# Tuning a minibinder against an SRPBCC family protein

The starting design is a 69-residue helical minibinder that lays its first helix against the strands and helices of an SRPBCC family protein from Planctomycetota.

Target: MAKFEFSTQINAPVDRVFEVFTDLRRATERIPAIKKLEVLTEGPIGKGTRFRETRVMFGKEATETMEFTEFQPGKRCAIGADSCGSRFETAFSFRPEGNGTFVEQITTCTPRTLMAKLMMPLGMLLAGPMKKAMRADLDALKHAAEAR

Starting design: PPEYPGLTGFIFMAKLLFFPVFKFLIYLAKKGIYKDLMTFMAEEMLKLADDPEMKKEMLKIYKKYKKDN

Co-folded model of the target and the binder:
Amino acid sequence: MAKFEFSTQINAPVDRVFEVFTDLRRATERIPAIKKLEVLTEGPIGKGTRFRETRVMFGKEATETMEFTEFQPGKRCAIGADSCGSRFETAFSFRPEGNGTFVEQITTCTPRTLMAKLMMPLGMLLAGPMKKAMRADLDALKHAAEAR
Amino acid sequence: PPEYPGLTGFIFMAKLLFFPVFKFLIYLAKKGIYKDLMTFMAEEMLKLADDPEMKKEMLKIYKKYKKDN
């Protein structure tokens, strides 16, 4: 299992931060990299909501189907997906801190097949660049939450 | 580059290794370096590929390798 941990302090109220991180219906308005997002389940966004997200990355479309596996407004959410013989999950924890919000992110990749397990050591060699890119993404969300 | 730490961005970045590793396995197999093992591993990766466009390109490479070897 590969595990990546990040944290940041965001100068916005916890309810605002949680909304920015989880509002699937406005994601394309807020995140230019997201070309399309389709909510596949009926009802309000919450635990069990499945969605399909398409991004354009380096000139190519990347599409993933994901599900909220945890959804506790103002406190915690988690998203999971299966891809290429592995289980991918990311979880966000939110707590008020001073006049803002402390956010902790834990992202994991759990290999399930023999081939995915064999690739894990190679993936870990790229962990540094991967952590840097994910930190930059978290910082972008921080900026978005603080701006509005 | 992704603008927030969405799982889509993480999965995309993790998958960036998939196609180069597959190509490297086929390259080693073509050179005869652990040919049977490298071929087997490449075939297992092909089974795991769930992106239609990536799988199409991997199949093209694999079929040419098998035809020539």

On that helix, binder Leu7, Phe10 and Ile11 gather around target Phe88, on a surface rich in methionine. Binder Thr8 hydrogen-bonds to target Glu53, and binder Lys15 forms a salt bridge with target Glu64. The second helix covers target Met115.

All structures and binding effects here are model predictions, not experimental findings. Each candidate mutates the best binder so far, the parent sequence, and is compared with it.

## 1. Positions 12 and 57

The first candidate puts histidine in place of Phe12 and lysine in place of Glu57. Phe12 rests on target Met57, Phe58 and Ala62, while Glu57 has no lasting contact. Our model suggests that the pair hinders recognition of the target, and it is dropped. No reliable pose emerges. Histidine may be too polar for that greasy patch, though neither mutation is tested alone.

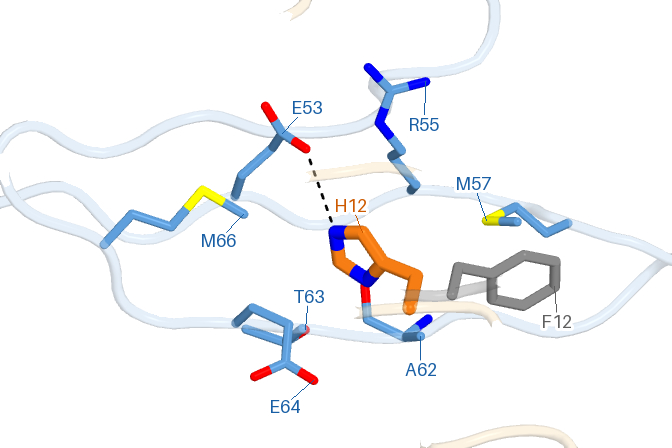
Histidine (orange) in place of Phe12 (gray), with target residues including Met57, Ala62 and Glu64 in blue. These views use one predicted model apiece and draw its polar contacts as dashes; the text goes by what most predictions agree on, which may be fewer bonds.

## 2. Positions 4, 7 and 12

Next come phenylalanine in place of Tyr4, glycine in place of Leu7 and leucine in place of Phe12. Tyr4 touches target Ile31 and Leu141, and Leu7 sits among target Met66, Ile79 and Phe88. In the prediction, the set appears to compromise binding, so the parent sequence stays. The placement is uncertain, but glycine is a plausible culprit, since it removes a well-packed side chain and tends to loosen helices.

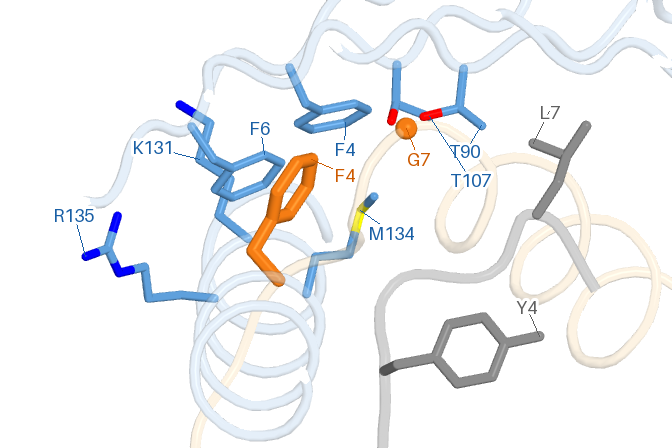
Phenylalanine in place of Tyr4 and glycine in place of Leu7, overlaid on the earlier pose, with target Phe4, Thr90 and Met134.

## 3. Position 14

Here we have tryptophan in place of Ala14, which touches only target Phe88. In this variant, predicted binding is stronger than in the parent sequence, and Trp14 is carried forward.

The indole hydrogen-bonds to the backbone of target Cys84 and lies against target Ser86, Phe88, Ala116, Met119 and Met120. It probably fills a hollow that alanine leaves empty. Binder Met13 and Leu16 also gain contact with target Phe58, while binder Leu7 gives up some packing.

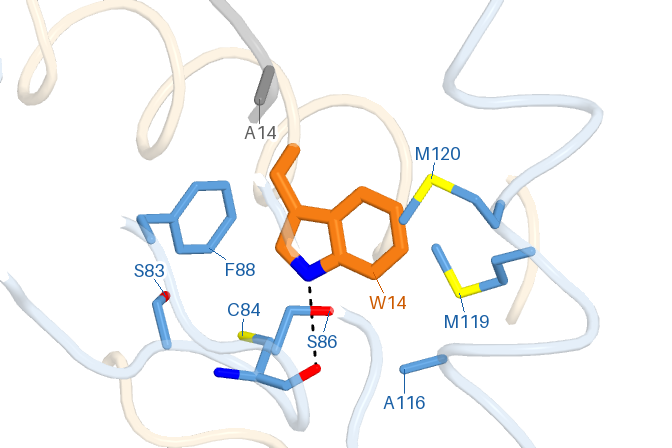
Tryptophan in place of Ala14, with target Cys84, Phe88, Met119 and Met120.

## 4. Positions 14, 50 and 57

This candidate has alanine in place of Trp14, asparagine in place of Asp50 and lysine in place of Glu57. Both Trp14 and Asp50 hydrogen-bond to the backbone of target Cys84. If these mutations go ahead, the parent sequence is expected to be the better binder by far, so it stays. There is no dependable pose, but losing the indole likely accounts for part of the drop.

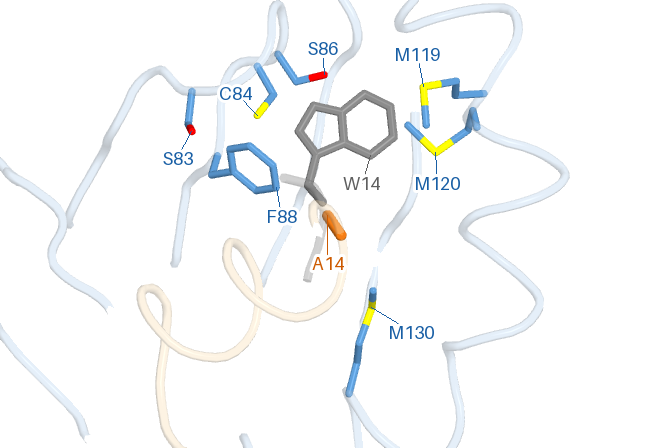
Alanine in place of Trp14, with target Cys84, Phe88 and Met119.

## 5. Positions 3 and 6

Phenylalanine goes in place of Glu3, which has no stable contact, and tyrosine in place of Gly6, which grazes target Arg55, Met130, Met134 and Asp137. Our model estimates that the pair diminishes binding, and neither is kept. Phe3 finds no partner, Tyr6 hydrogen-bonds to the backbone of target Phe21, and the binder shifts. Perhaps a ring at position 6 cannot fit without displacing it.

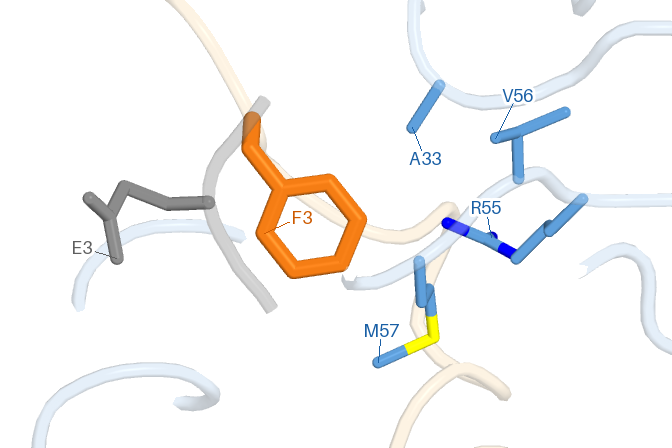
Phenylalanine in place of Glu3, with target Ala33, Arg55, Val56 and Met57.

## 6. Position 40

The only mutation is lysine in place of Phe40, a second-helix residue with no persistent target contact. Our model suggests that it hinders recognition, so the parent sequence stands. The binder cannot be placed reliably, and the contacts offer no explanation.

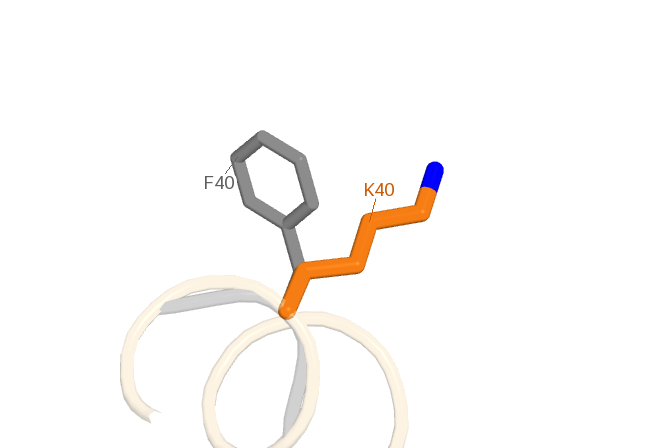
Lysine in place of Phe40, overlaid on the earlier pose, with no target residue near enough to draw.

## 7. Positions 6, 9 and 14

This candidate combines serine in place of Gly6, threonine in place of Gly9 and tyrosine in place of Trp14. The glycines only brush the target, whereas Trp14 reaches from target Cys84 to Met120. As modelled, the combination appears to compromise binding and is set aside.

Ser6 hydrogen-bonds to target Glu53 and Arg55, and Thr9 meets target Met57, but Tyr14 retains only target Phe88. The lost indole contacts may outweigh those additions.

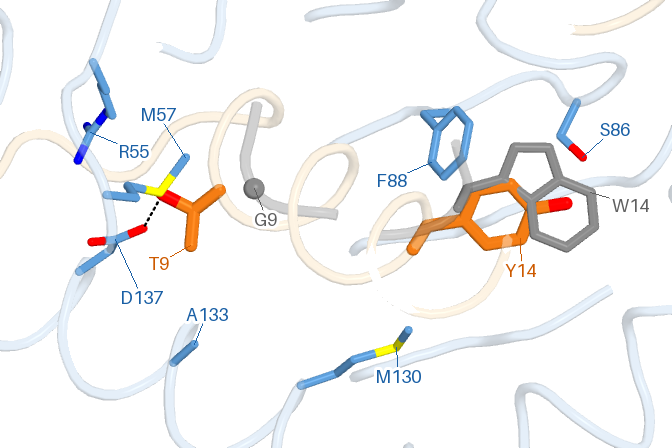
Tyrosine in place of Trp14 and threonine in place of Gly9, with target Met57, Ser86 and Phe88.

## 8. Positions 11 and 48

Now we have arginine in place of Ile11, which touches target Glu64 and Phe88, and methionine in place of Leu48, which touches target Gly85 and Thr113. In this variant, computed binding is weaker than in the parent sequence, which is retained. No clear pose results. Arginine could in principle pair with target Glu64, but burying its charge beside Phe88 may cost more.

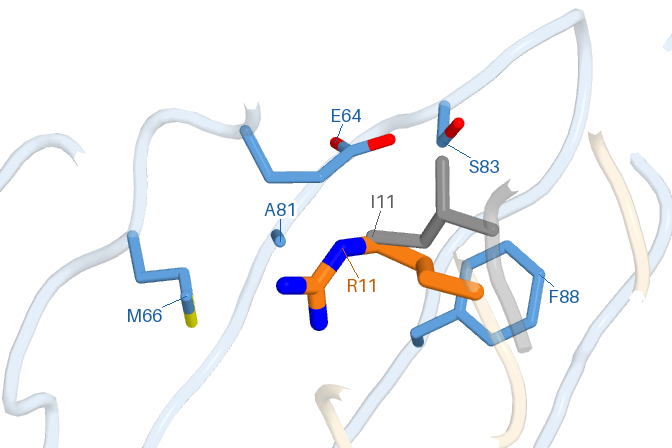
Arginine in place of Ile11, with target Glu64, Met66 and Phe88.

## 9. Positions 7 and 18

Arginine goes in place of Leu7, which nestles against target Met66, Ile79 and Phe88, and valine in place of Phe18, which covers target Cys84 and Met119. If both go ahead, the parent sequence is predicted to be much the better binder, so it stays. Without a trustworthy pose, we can only infer that the charge suits a nonpolar site poorly, or that valine is too short.

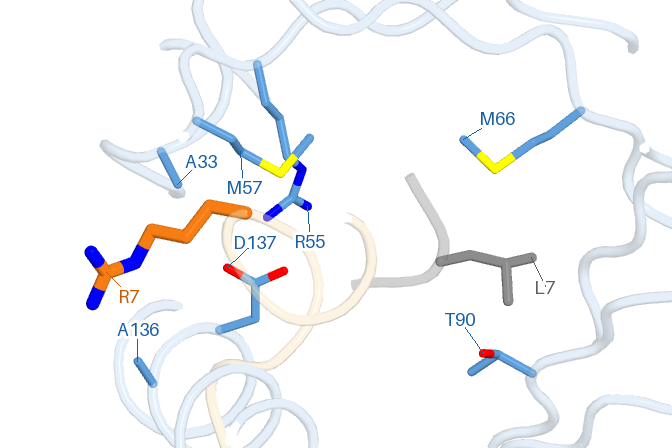
Arginine in place of Leu7, overlaid on the earlier pose, with target Arg55, Met66 and Thr90.

## 10. Positions 10, 50 and 65

Here the mutations are tyrosine in place of Phe10, asparagine in place of Asp50 and phenylalanine in place of Tyr65. Phe10 sits among target Phe4, Phe88, Thr107, Cys109, Met130 and Met134, Asp50 bonds to target Cys84, and Tyr65 has no regular partner. Our model estimates that the trio boosts binding, and it becomes the parent sequence.

Tyr10 keeps the same neighbours, Phe65 stays off the interface, and Asn50 hydrogen-bonds to the target backbone at both Asp82 and Cys84. An amide can donate hydrogen bonds where a carboxylate cannot, which may help, but no single mutation can take the credit.

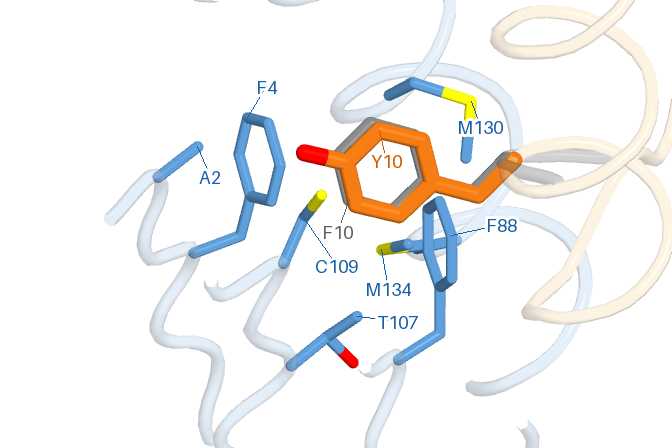
Tyrosine in place of Phe10, with target Phe4, Phe88, Cys109 and Met134.

## 11. Positions 9 and 14

This candidate has phenylalanine in place of Gly9, which skims target Met57 and Met130, and tyrosine in place of Trp14, which bonds to target Cys84. Our model suggests that the pair hinders recognition, and it is discarded. Phe9 lies against target Met57, Met130 and Ala133. Tyr14 bonds to target Ser86 instead and misses target Ala116 and Met120, which may be the cost.

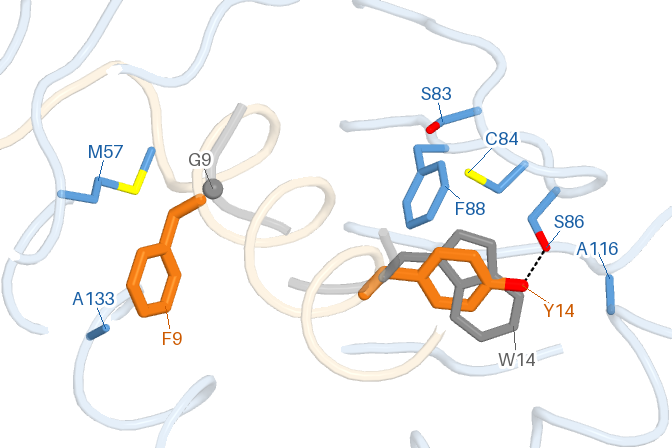
Tyrosine in place of Trp14 and phenylalanine in place of Gly9, with target Met57, Ser86, Phe88 and Ala133.

## 12. Position 14

Tyrosine in place of Trp14 now comes alone, where the indole spans target Cys84, Phe88 and the helix bearing Met119. By the calculation, it appears to compromise binding, so tryptophan stays.

Tyr14 touches target Cys84 and Phe88 and hydrogen-bonds to target Ser86, but loses the backbone bond and target Ala116, Met119 and Met120. Being aromatic is apparently not enough, and the indole's breadth and NH probably both matter.

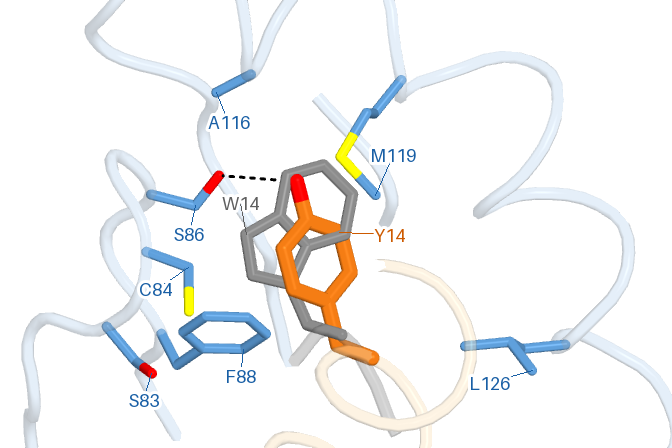
Tyrosine in place of Trp14, with target Cys84, Ser86, Phe88 and Met119.

## 13. Positions 4, 13 and 17

Histidine goes in place of Tyr4, and isoleucine in place of both Met13 and Leu17. On the target, these respectively touch Ala33, Arg55 and Ala136; Leu126 and Met130; and Met119 and Leu122. In this variant, predicted binding is far weaker than in the parent sequence, which stands. The pose is unresolved. Beta-branched isoleucines may fit this helical face poorly, though histidine could also be responsible.

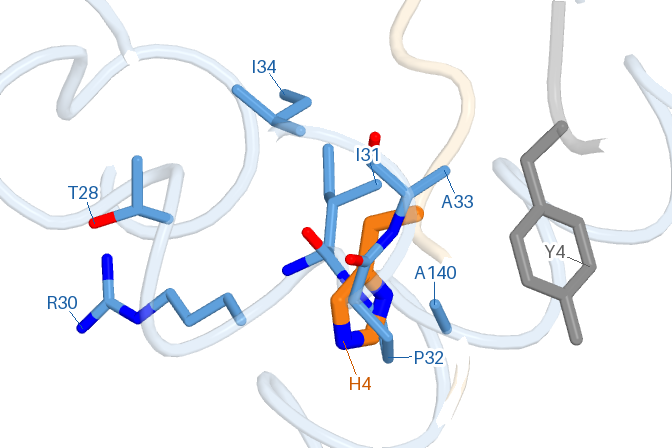
Histidine in place of Tyr4, overlaid on the earlier pose, with target Ile31, Pro32 and Ala33.

## 14. Position 5

Next is phenylalanine in place of Pro5, a loop residue against target Met57, Met130 and Ala133. If it goes ahead, the parent sequence is expected to be roughly matched as a binder, so proline remains. Phe5 trades target Met130 for Phe58, and its backbone hydrogen-bonds to target Arg55. The new contacts may merely offset the loss of proline's rigidity.

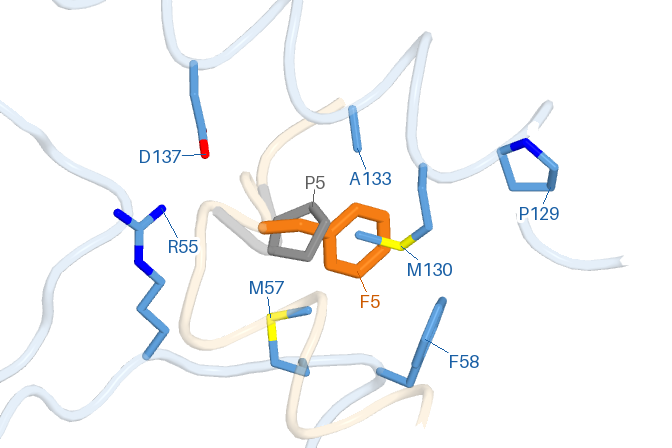
Phenylalanine in place of Pro5, with target Arg55, Met57, Phe58 and Ala133.

## 15. Positions 1 and 40

This candidate pairs glycine in place of Pro1 with lysine in place of Phe40, neither site being in steady contact with the target. Our model estimates that the pair boosts binding, and both are carried forward.

Neither new residue engages the target. Binder Asp51 no longer sits close to target Glu64, which might ease repulsion, but the cause is unclear. Lys40 alone fares worse in candidate 6, so Gly1 or the intervening mutations may matter.

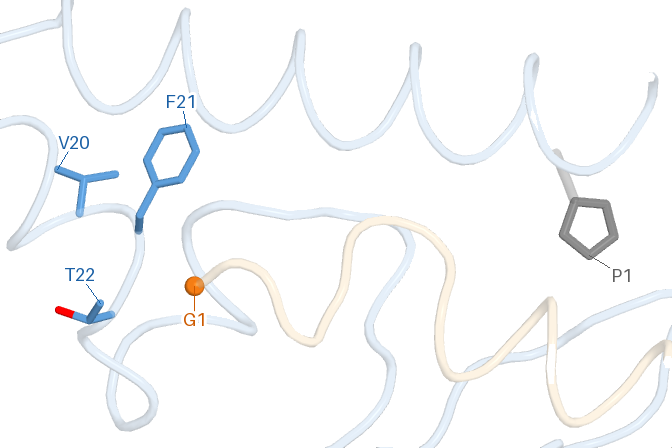
Glycine in place of Pro1, with the old binder overlaid on the new pose and target Val20, Phe21 and Thr22 drawn.

## 16. Position 20

Here alanine goes in place of Pro20, a first-helix residue without a lasting target contact. Our model suggests that it enhances recognition of the target, and it is kept.

Ala20 also stays off the interface, but binder Trp14 gains a hydrogen bond to the backbone of target Ser83, while binder Lys15 loses touch with target Cys84. Proline interrupts helical hydrogen bonding, so alanine probably lets the helix seat more regularly.

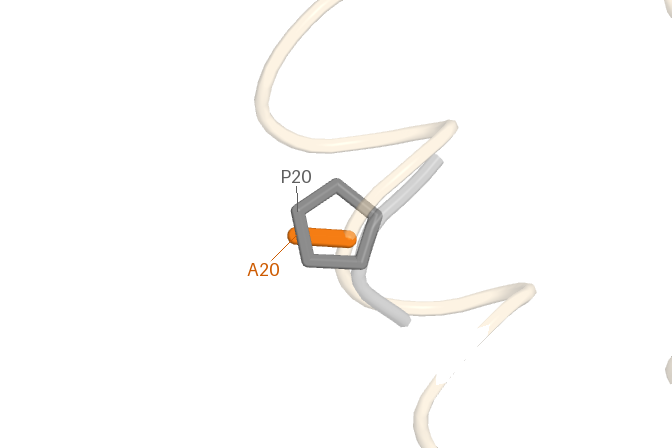
Alanine in place of Pro20, with no target residue near enough to draw.

## What this target wants from a binder

Candidate 16 is the best overall and is predicted to bind far better than the starting design. It carries Gly1, Tyr10, Trp14, Ala20, Lys40, Asn50 and Phe65.

Final design: GPEYPGLTGYIFMWKLLFFAVFKFLIYLAKKGIYKDLMTKMAEEMLKLANDPEMKKEMLKIYKKFKKDN

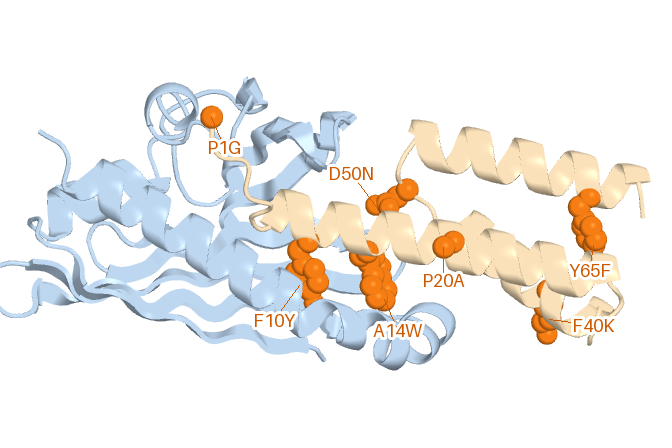
The final complex, with the target pale blue, the binder pale orange and side chains that differ from the start as orange spheres.

The predictions favor a first helix with a broad hydrophobic face and alanine rather than proline at 20. The clearest preference is tryptophan at binder position 14, bridging the target's Cys84 backbone and the helix bearing Met119. Alanine and tyrosine both do less well there.

The other preferences rest on contacts and grouped mutations, so they are less certain. On the binder, the predictions favor aliphatic side chains at 7 and 11, aromatics at 4, 10, 12 and 18, methionine at 13 and leucine at 17, with Met41 and Met45 covering target Met115. Polar groups sit where they find partners: binder Thr8 with target Glu53, Lys15 with target Glu64, and Asn50 with the target backbone at Asp82 and Cys84.

The same grouped evidence argues against arginine at binder positions 7 or 11, glycine at 7, a bulky ring at 6, histidine at 4 or 12, and isoleucine at 13 and 17.